Our target is the bacterial hydrogenase maturation factor HypA.

Target sequence: MHELGVMIEVVKTVENIAEKNALSKIDTLVLQIGELSSIIPRYIEACYPAAVDGTILENTKLKIEILPGNAICYKCNKVFNVIENKSKCPNCESEKFDILCGKEFFIKEIIAC

Starting binder sequence: QLVNGIERLPDGRLRFYINVSDFAPEDPAAEHALYPTIFRRLRRAAARTSGRTRRFYEELLRMYIRYFREFLAAVAAQ

Modelled complex:
């Protein structure tokens, strides 16, 4: 489980942005996590207080948006959600597909005041 | 360059669009460089909490100590 290490790096990135833009307070941090990612949102939330303690983000609200995991079927080119369809094309039942999205981890935005 | 745009919200706050990804270290040695910070943060978090939350941080700390010990053993073996 690497969620705390990832969050320490997120904090460093946001601190750099705050410094470059002369920000003294960050209200909200928004992350996007793909549903096919190995990063578990619940663990990010649990580690967050430890990651931000004593930083400019100490009182920053964390929001996590889950991104869909979509694939395209090799056989019929149907675009489908991998989780919802249990890793099978809903059109032709092929198990051969390419992942289009869903493995992301983004710092989407911050809201400063 | 990490900021892709800045928007002023109706309430006067600023929204900074960032859209930056991939925070996992590419190098195992670079990943383990974070461990002194991880240990310090987890010890502090455990000391400032109680009950289930404290036990979570203590368990997580034991896990990271185990990972670090395994890393040191691997380095010693080559």
């Amino acid at each position: 489980m690497h969620e705390l290490g990832v969050m320490i790096e997120v904090v460093k990135t946001v601190e750099n942005i705050a410094e470059k833009n002369a920000l003294s307070k960050i209200d909200t941090l928004v992350l996007q996590i793909g549903e096919l990612s190995s990063i578990i949102p619940r663990y990010i939330e649990a580690c967050y207080p430890a990651a931000v303690d004593g930083t400019i983000l100490e009182n920053t609200k964390l929001k996590i948006e889950i991104l869909p995991g979509n694939a395209i079927c090799y056989k019929c080119n149907k675009v489908f959600n991998v989780i919802e369809n249990k890793s099978k094309c809903p059109n032709c039942e092929s198990e051969k597909f390419d992942i289009l999205c869903g493995k992301e981890f983004f710092i989407k935005e911050i809201i400063a005041c | 360059q990490l900021v892709n745009g800045i928007e002023r919200l109706p309430d006067g706050r600023l929204r900074f669009y960032i859209n930056v990804s991939d925070f996992a270290p590419e190098d195992p040695a670079a990943e383990h460089a974070l461990y002194p910070t991880i240990f310090r943060r987890l010890r502090r978090a455990a000391a400032r909490t109680s009950g289930r939350t404290r036990r979570f941080y203590e368990e997580l700390l034991r896990m990271y100590i185990r990972y670090f010990r395994e890393f040191l053993a691997a380095v010693a073996a080559q």

All the structures and outcomes that follow were predicted by computation, and none was measured in an experiment.

## Design 1: R13V and I38Y

Let's begin with a pair of replacements. Binder R13, on the second strand, formed a salt bridge with target D27 and touched target I111 and C113. Binder I38, in the first helix, rested against target L4.

With R13V and I38Y together, computed binding went down. The binder could not be placed reliably on the target, so we cannot tell whether the missing charge or the bulky ring mattered more. The starting sequence remained the running best.

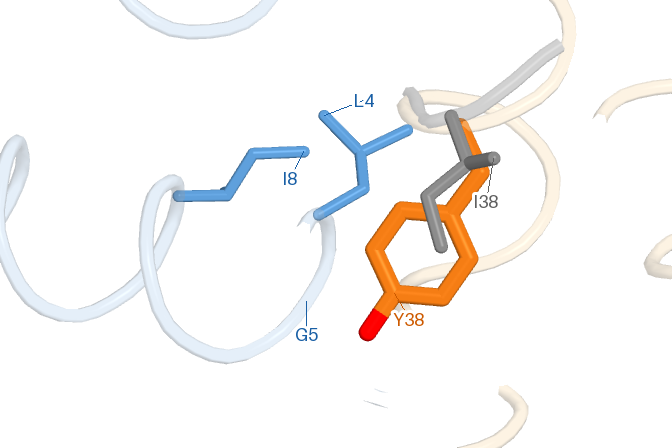
I38Y near target L4, G5 and I8, with the old side chain gray, the new one orange and target residues blue. Dashes in these pictures mark polar contacts in a single prediction; the text counts only contacts that most of the models share.

## Design 2: R41K

Further along that helix, binder R41 lay against target A50 and A51 and hydrogen-bonded to the A51 backbone.

R41K was computed to be favorable, and it entered the running best. The lysine kept the A51 contacts, traded target A50 for I8, and added a hydrogen bond to the backbone of target D53. Since the charge was unchanged, the slimmer tip probably just fitted better among these backbone carbonyls.

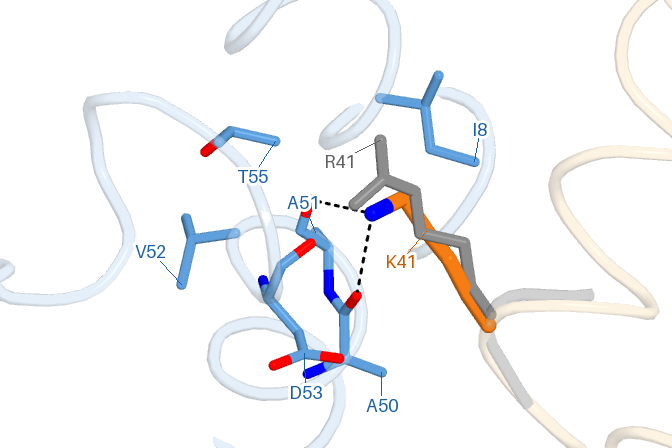
R41K with target I8, A50, A51 and D53.

## Design 3: I38P

Now back to binder I38, the neighbor of target L4, this time replaced by proline.

Computed binding went down sharply, and no dependable bound arrangement emerged. Proline lacks the amide hydrogen that a helix uses in its backbone bonding, so it likely distorted the first helix.

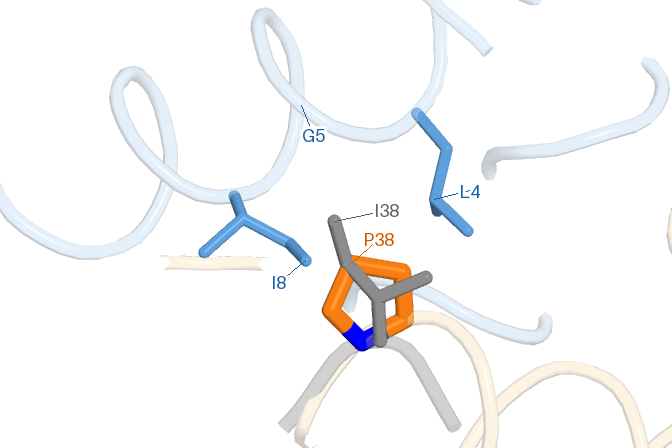
I38P beside target L4, G5 and I8.

## Design 4: N19M

Binder N19 sat in a loop, its backbone hydrogen-bonded to that of target I107 and K108. What would you expect from methionine?

Computed binding stayed about level, and N19M was not kept. The backbone bonds persisted, and the side chain gained contact with target F106 and K108. This position seemed to contribute mainly through its backbone.

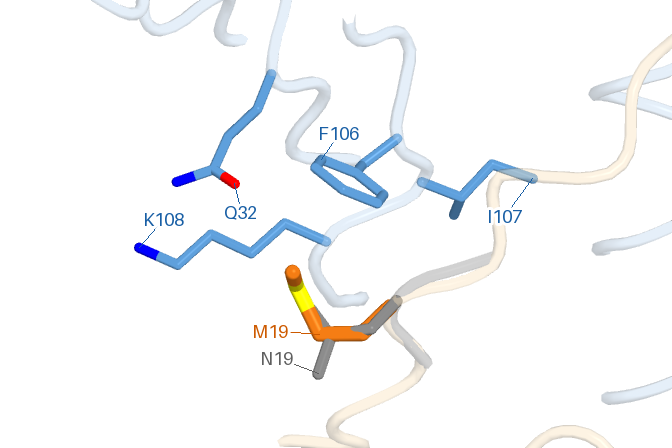
N19M with target F106, I107 and K108.

## Design 5: L42F

In the first helix, binder L42 made a hydrophobic contact with target L4. Here it became phenylalanine.

That was computed to be strongly unfavorable. The ring reached target A50 as well as L4, but binder L60 lost touch with target M1. Perhaps the larger side chain crowded a snug site and displaced the neighboring helix.

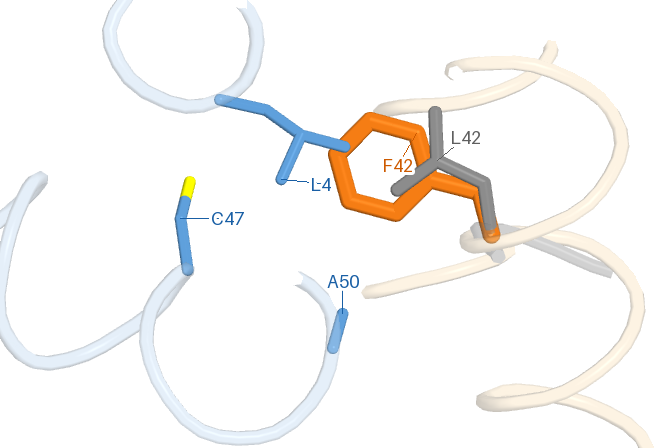
L42F among target L4, C47 and A50.

## Design 6: D27T

Next, threonine replaced the binder's own D27, a loop residue with no lasting target contact.

Computed binding went up, and D27T joined R41K in the running best. The threonine did not engage the target either. Elsewhere, binder Y64 gained hydrogen bonds to the backbone of target H2 and G5, while binder R13, E31 and L34 let go of target C113, H2 and G5, respectively. The effect was presumably indirect, with the loop changing how the helices settled.

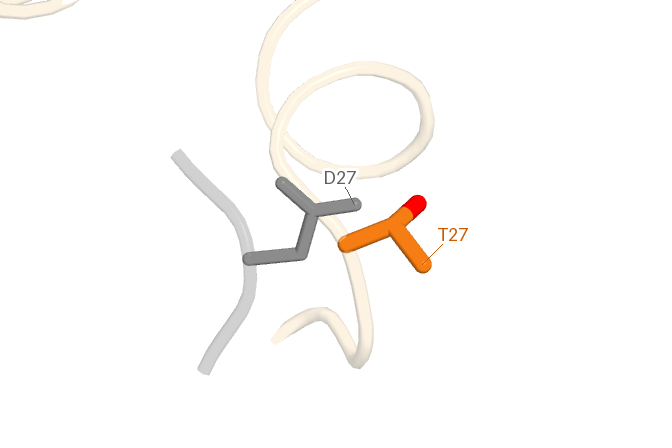
D27T, with no target residue near enough to show.

## Design 7: I65R

Binder I65, in the second helix, also had no regular partner on the target.

Replacing it with arginine was computed to be roughly neutral, so the running best stood. The arginine found no partner either, which may be why such a different side chain was tolerated.

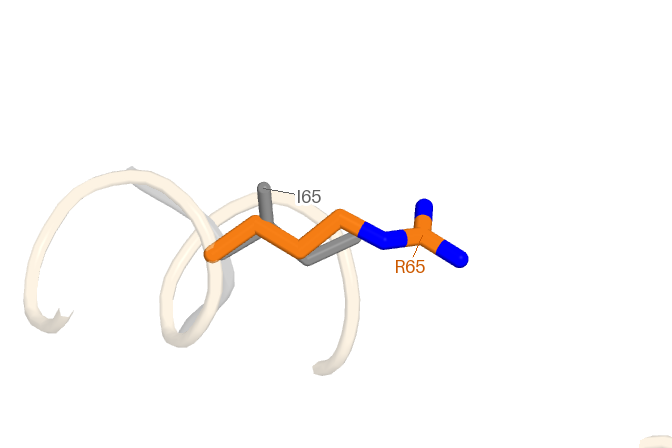
I65R, with no target residue within drawing range.

## Design 8: A46I and I65R

This design combined I65R with A46I in the binder's first helix. Neither original residue made sustained contact with the target.

The pair was computed to be favorable, and both were carried forward. Neither new side chain engaged the target. Binder V3 left target I17, and binder R13 came near the like-charged target K61, so the contacts do not explain the gain. Because I65R alone had been neutral, the comparison points to A46I, by itself or in concert with the arginine.

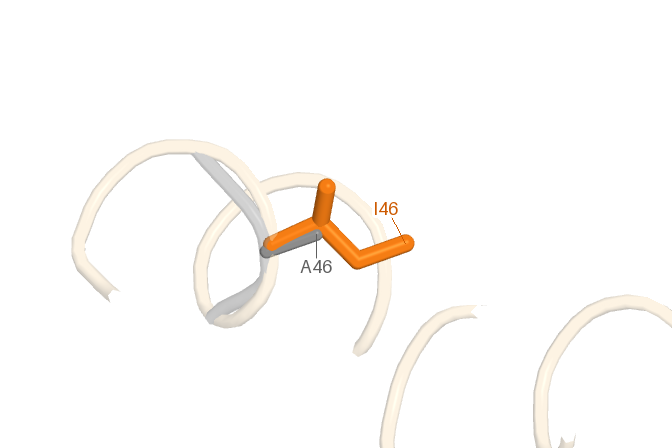
Binder A46I, with no target residue close enough to draw.

## Design 9: Q1R and F56H

Binder Q1 had no consistent target contact, whereas binder F56, in the second helix, leaned on target A46 and C47.

With arginine and histidine in their places, computed binding went down steeply. The arginine stayed unengaged, and the histidine only grazed target A46. Binder L60 and M63 came away from target M1. A polar ring plausibly suited this hydrophobic patch poorly, although the replacements were not tested separately.

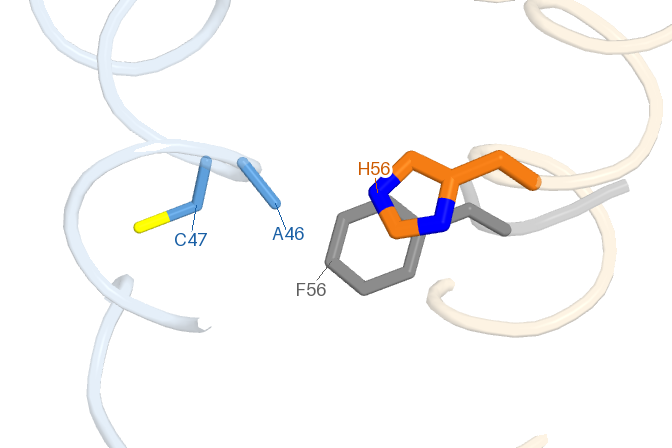
F56H next to target A46 and C47.

## Design 10: F16Y and Y57R

On the second strand, binder F16 nestled against target N21, L23 and I110 and paired with the I110 backbone. In the second helix, binder Y57 touched target A50 and hydrogen-bonded to the backbone of target A46.

Together, F16Y and Y57R were computed to be highly unfavorable. The new tyrosine kept the old contacts and added target A112. The arginine kept the hydrogen bond but lost A50, and binder L60 again left target M1. Either a poorly accommodated hydroxyl or the loss of aromatic packing could have been responsible.

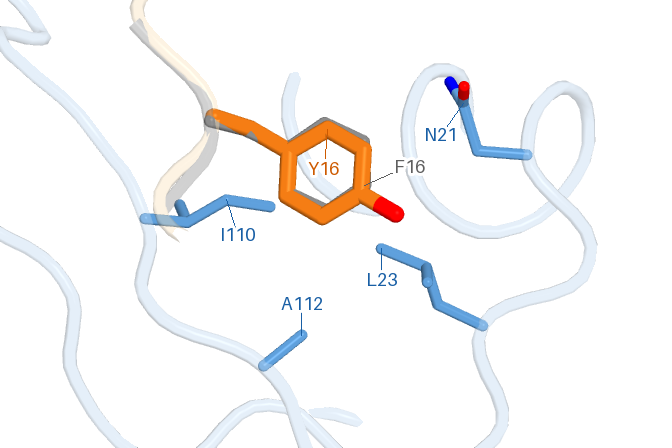
F16Y with target N21, L23, I110 and A112.

## Design 11: L14F

Binder L14, also on the second strand, met target A112 through backbone hydrogen bonding.

Phenylalanine left computed binding essentially unchanged and was not adopted. The pairing held, while binder V3 and R15 picked up contacts with target I17 and I111, respectively. The ring itself found nothing on the target, which probably explains its indifference.

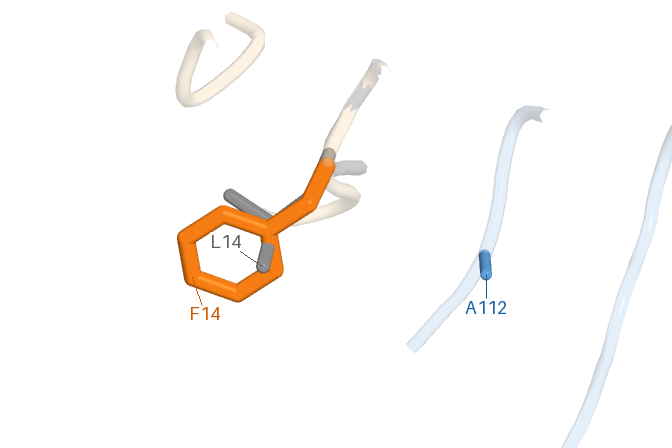
L14F alongside target A112.

## Design 12: R15Y

One step along, binder R15 lay against target E109 and formed a salt bridge with it.

When tyrosine took its place, computed binding went down. It still touched E109 and hydrogen-bonded to it, but a neutral hydroxyl was likely a weaker partner for that carboxylate. Binder L9 also lost target I111, and binder N19 lost its backbone bond to target K108.

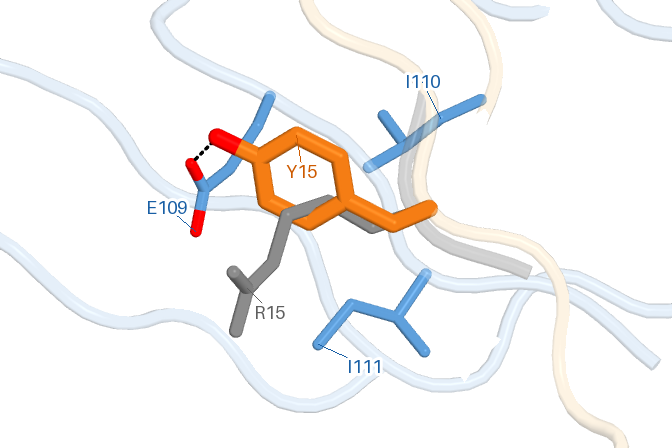
R15Y with target E109, I110 and I111.

## Design 13: I18L

In the loop after that strand, binder I18 tucked against target I17, I107, E109 and I110, with a backbone bond to target K108.

I18L made little difference to computed binding, so isoleucine stayed. Leucine kept those contacts except I110, and binder F23 slipped off target T13. Apparently a similarly sized aliphatic side chain filled the space about as well.

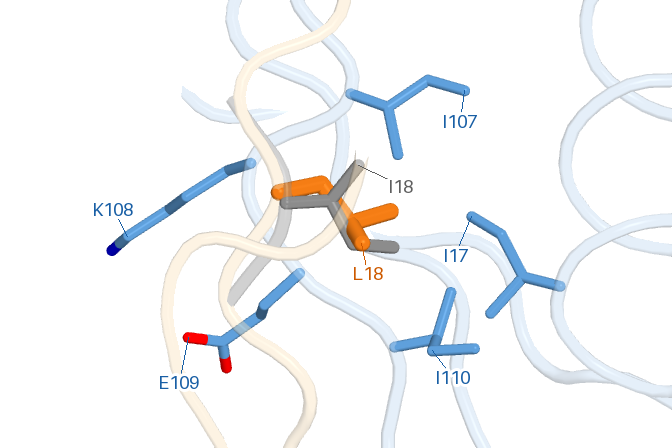
I18L amid target I17, I107, K108, E109 and I110.

## Design 14: F56V and Y64Q

Let's return to the second helix. Binder F56 covered target A46 and C47, while binder Y64 pressed against target H2 and L4 and hydrogen-bonded to the backbone of H2, L4 and G5.

F56V with Y64Q was computed to be very unfavorable. The valine scarcely reached target A46, the glutamine only brushed target H2, and binder L60 lost target M1. Both side chains were probably too small to span the gap, though we cannot divide the blame.

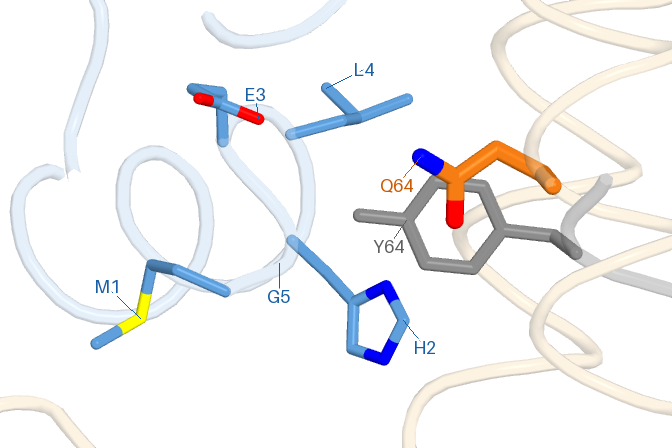
Y64Q near target M1, H2, E3, L4 and G5.

## Design 15: I18F

Consider binder I18 again, seated against target I17, I107, E109 and I110, and now replaced by phenylalanine.

Computed binding went down. The residue kept the same partners, but neighboring binder N19 lost its backbone bonds to target I107 and K108. Given that leucine was tolerated, the ring's extra bulk may have pried the backbones apart.

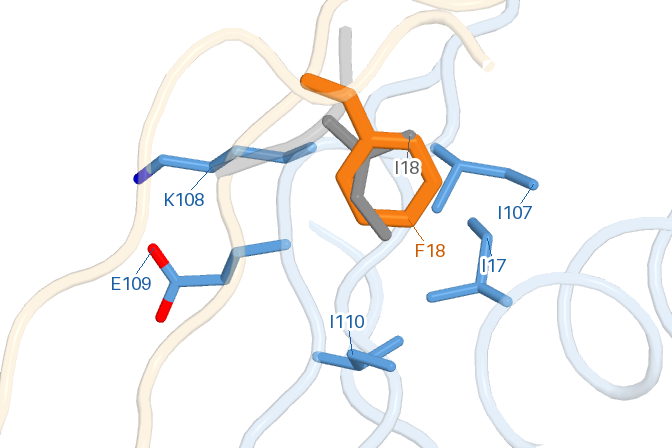
I18F with target I17, I107, K108, E109 and I110.

## Design 16: N19R and S21Q

In the same loop, binder N19 paired with the backbone of target I107 and K108, and binder S21 touched target F106.

With N19R and S21Q, computed binding hardly moved, and neither was retained. Both new side chains contacted F106, and the backbone pairing survived. As with N19M, that pairing appeared to matter more than the side chains.

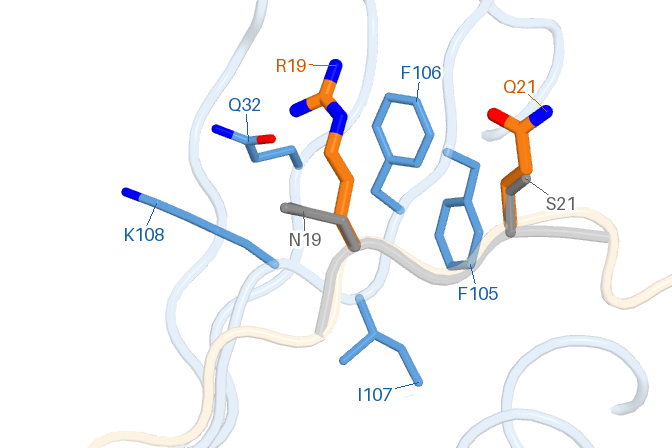
N19R and S21Q with target F105, F106, I107 and K108.

## What the predictions favored

So the overall best was design 8, carrying D27T, R41K, A46I and I65R. Its computed binding was far above that of the start, and its interface was predicted with confidence.

Final binder sequence: QLVNGIERLPDGRLRFYINVSDFAPETPAAEHALYPTIFRKLRRAIARTSGRTRRFYEELLRMYRRYFREFLAAVAAQ

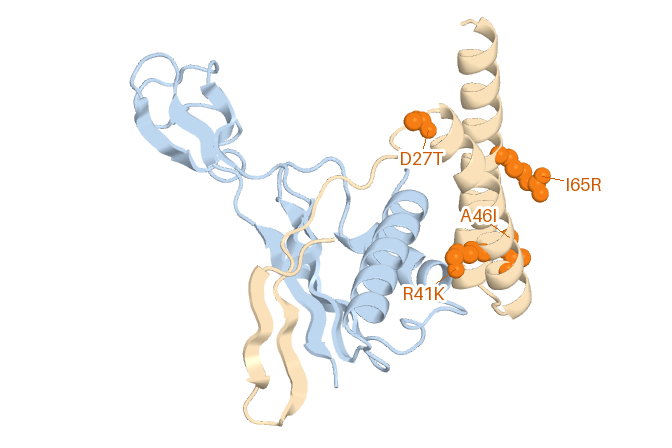
The whole final complex, with the target pale blue, the binder pale orange and side chains that differ from the start as orange spheres.

What should you take away? Along the target strand from F105 to A112, the predictions favored intact backbone pairing through binder L14, F16 and I18 to V20, with binder F16 and F23 supplying aromatic packing. They preferred a positive side chain at binder position 15, opposite target E109, and a medium-sized aliphatic one at 18. Binder positions 14, 19 and 21 tolerated the replacements tried.

Against the target's helices and N-terminus, they favored lysine over arginine at binder position 41 and leucine over phenylalanine at 42, while binder R44 and R48 formed salt bridges with target D53. The best design kept its aromatic F56, Y57 and Y64, though these were only replaced in double variants. Away from the interface, binder T27 and the I46 and R65 pair were also favored.

The predictions argued against proline in the binder's first helix, extra bulk at its positions 18 and 42, and designs that stripped large rings from its second helix. And watch binder L60: its contact with target M1 vanished in every strongly unfavorable design that could be reliably placed.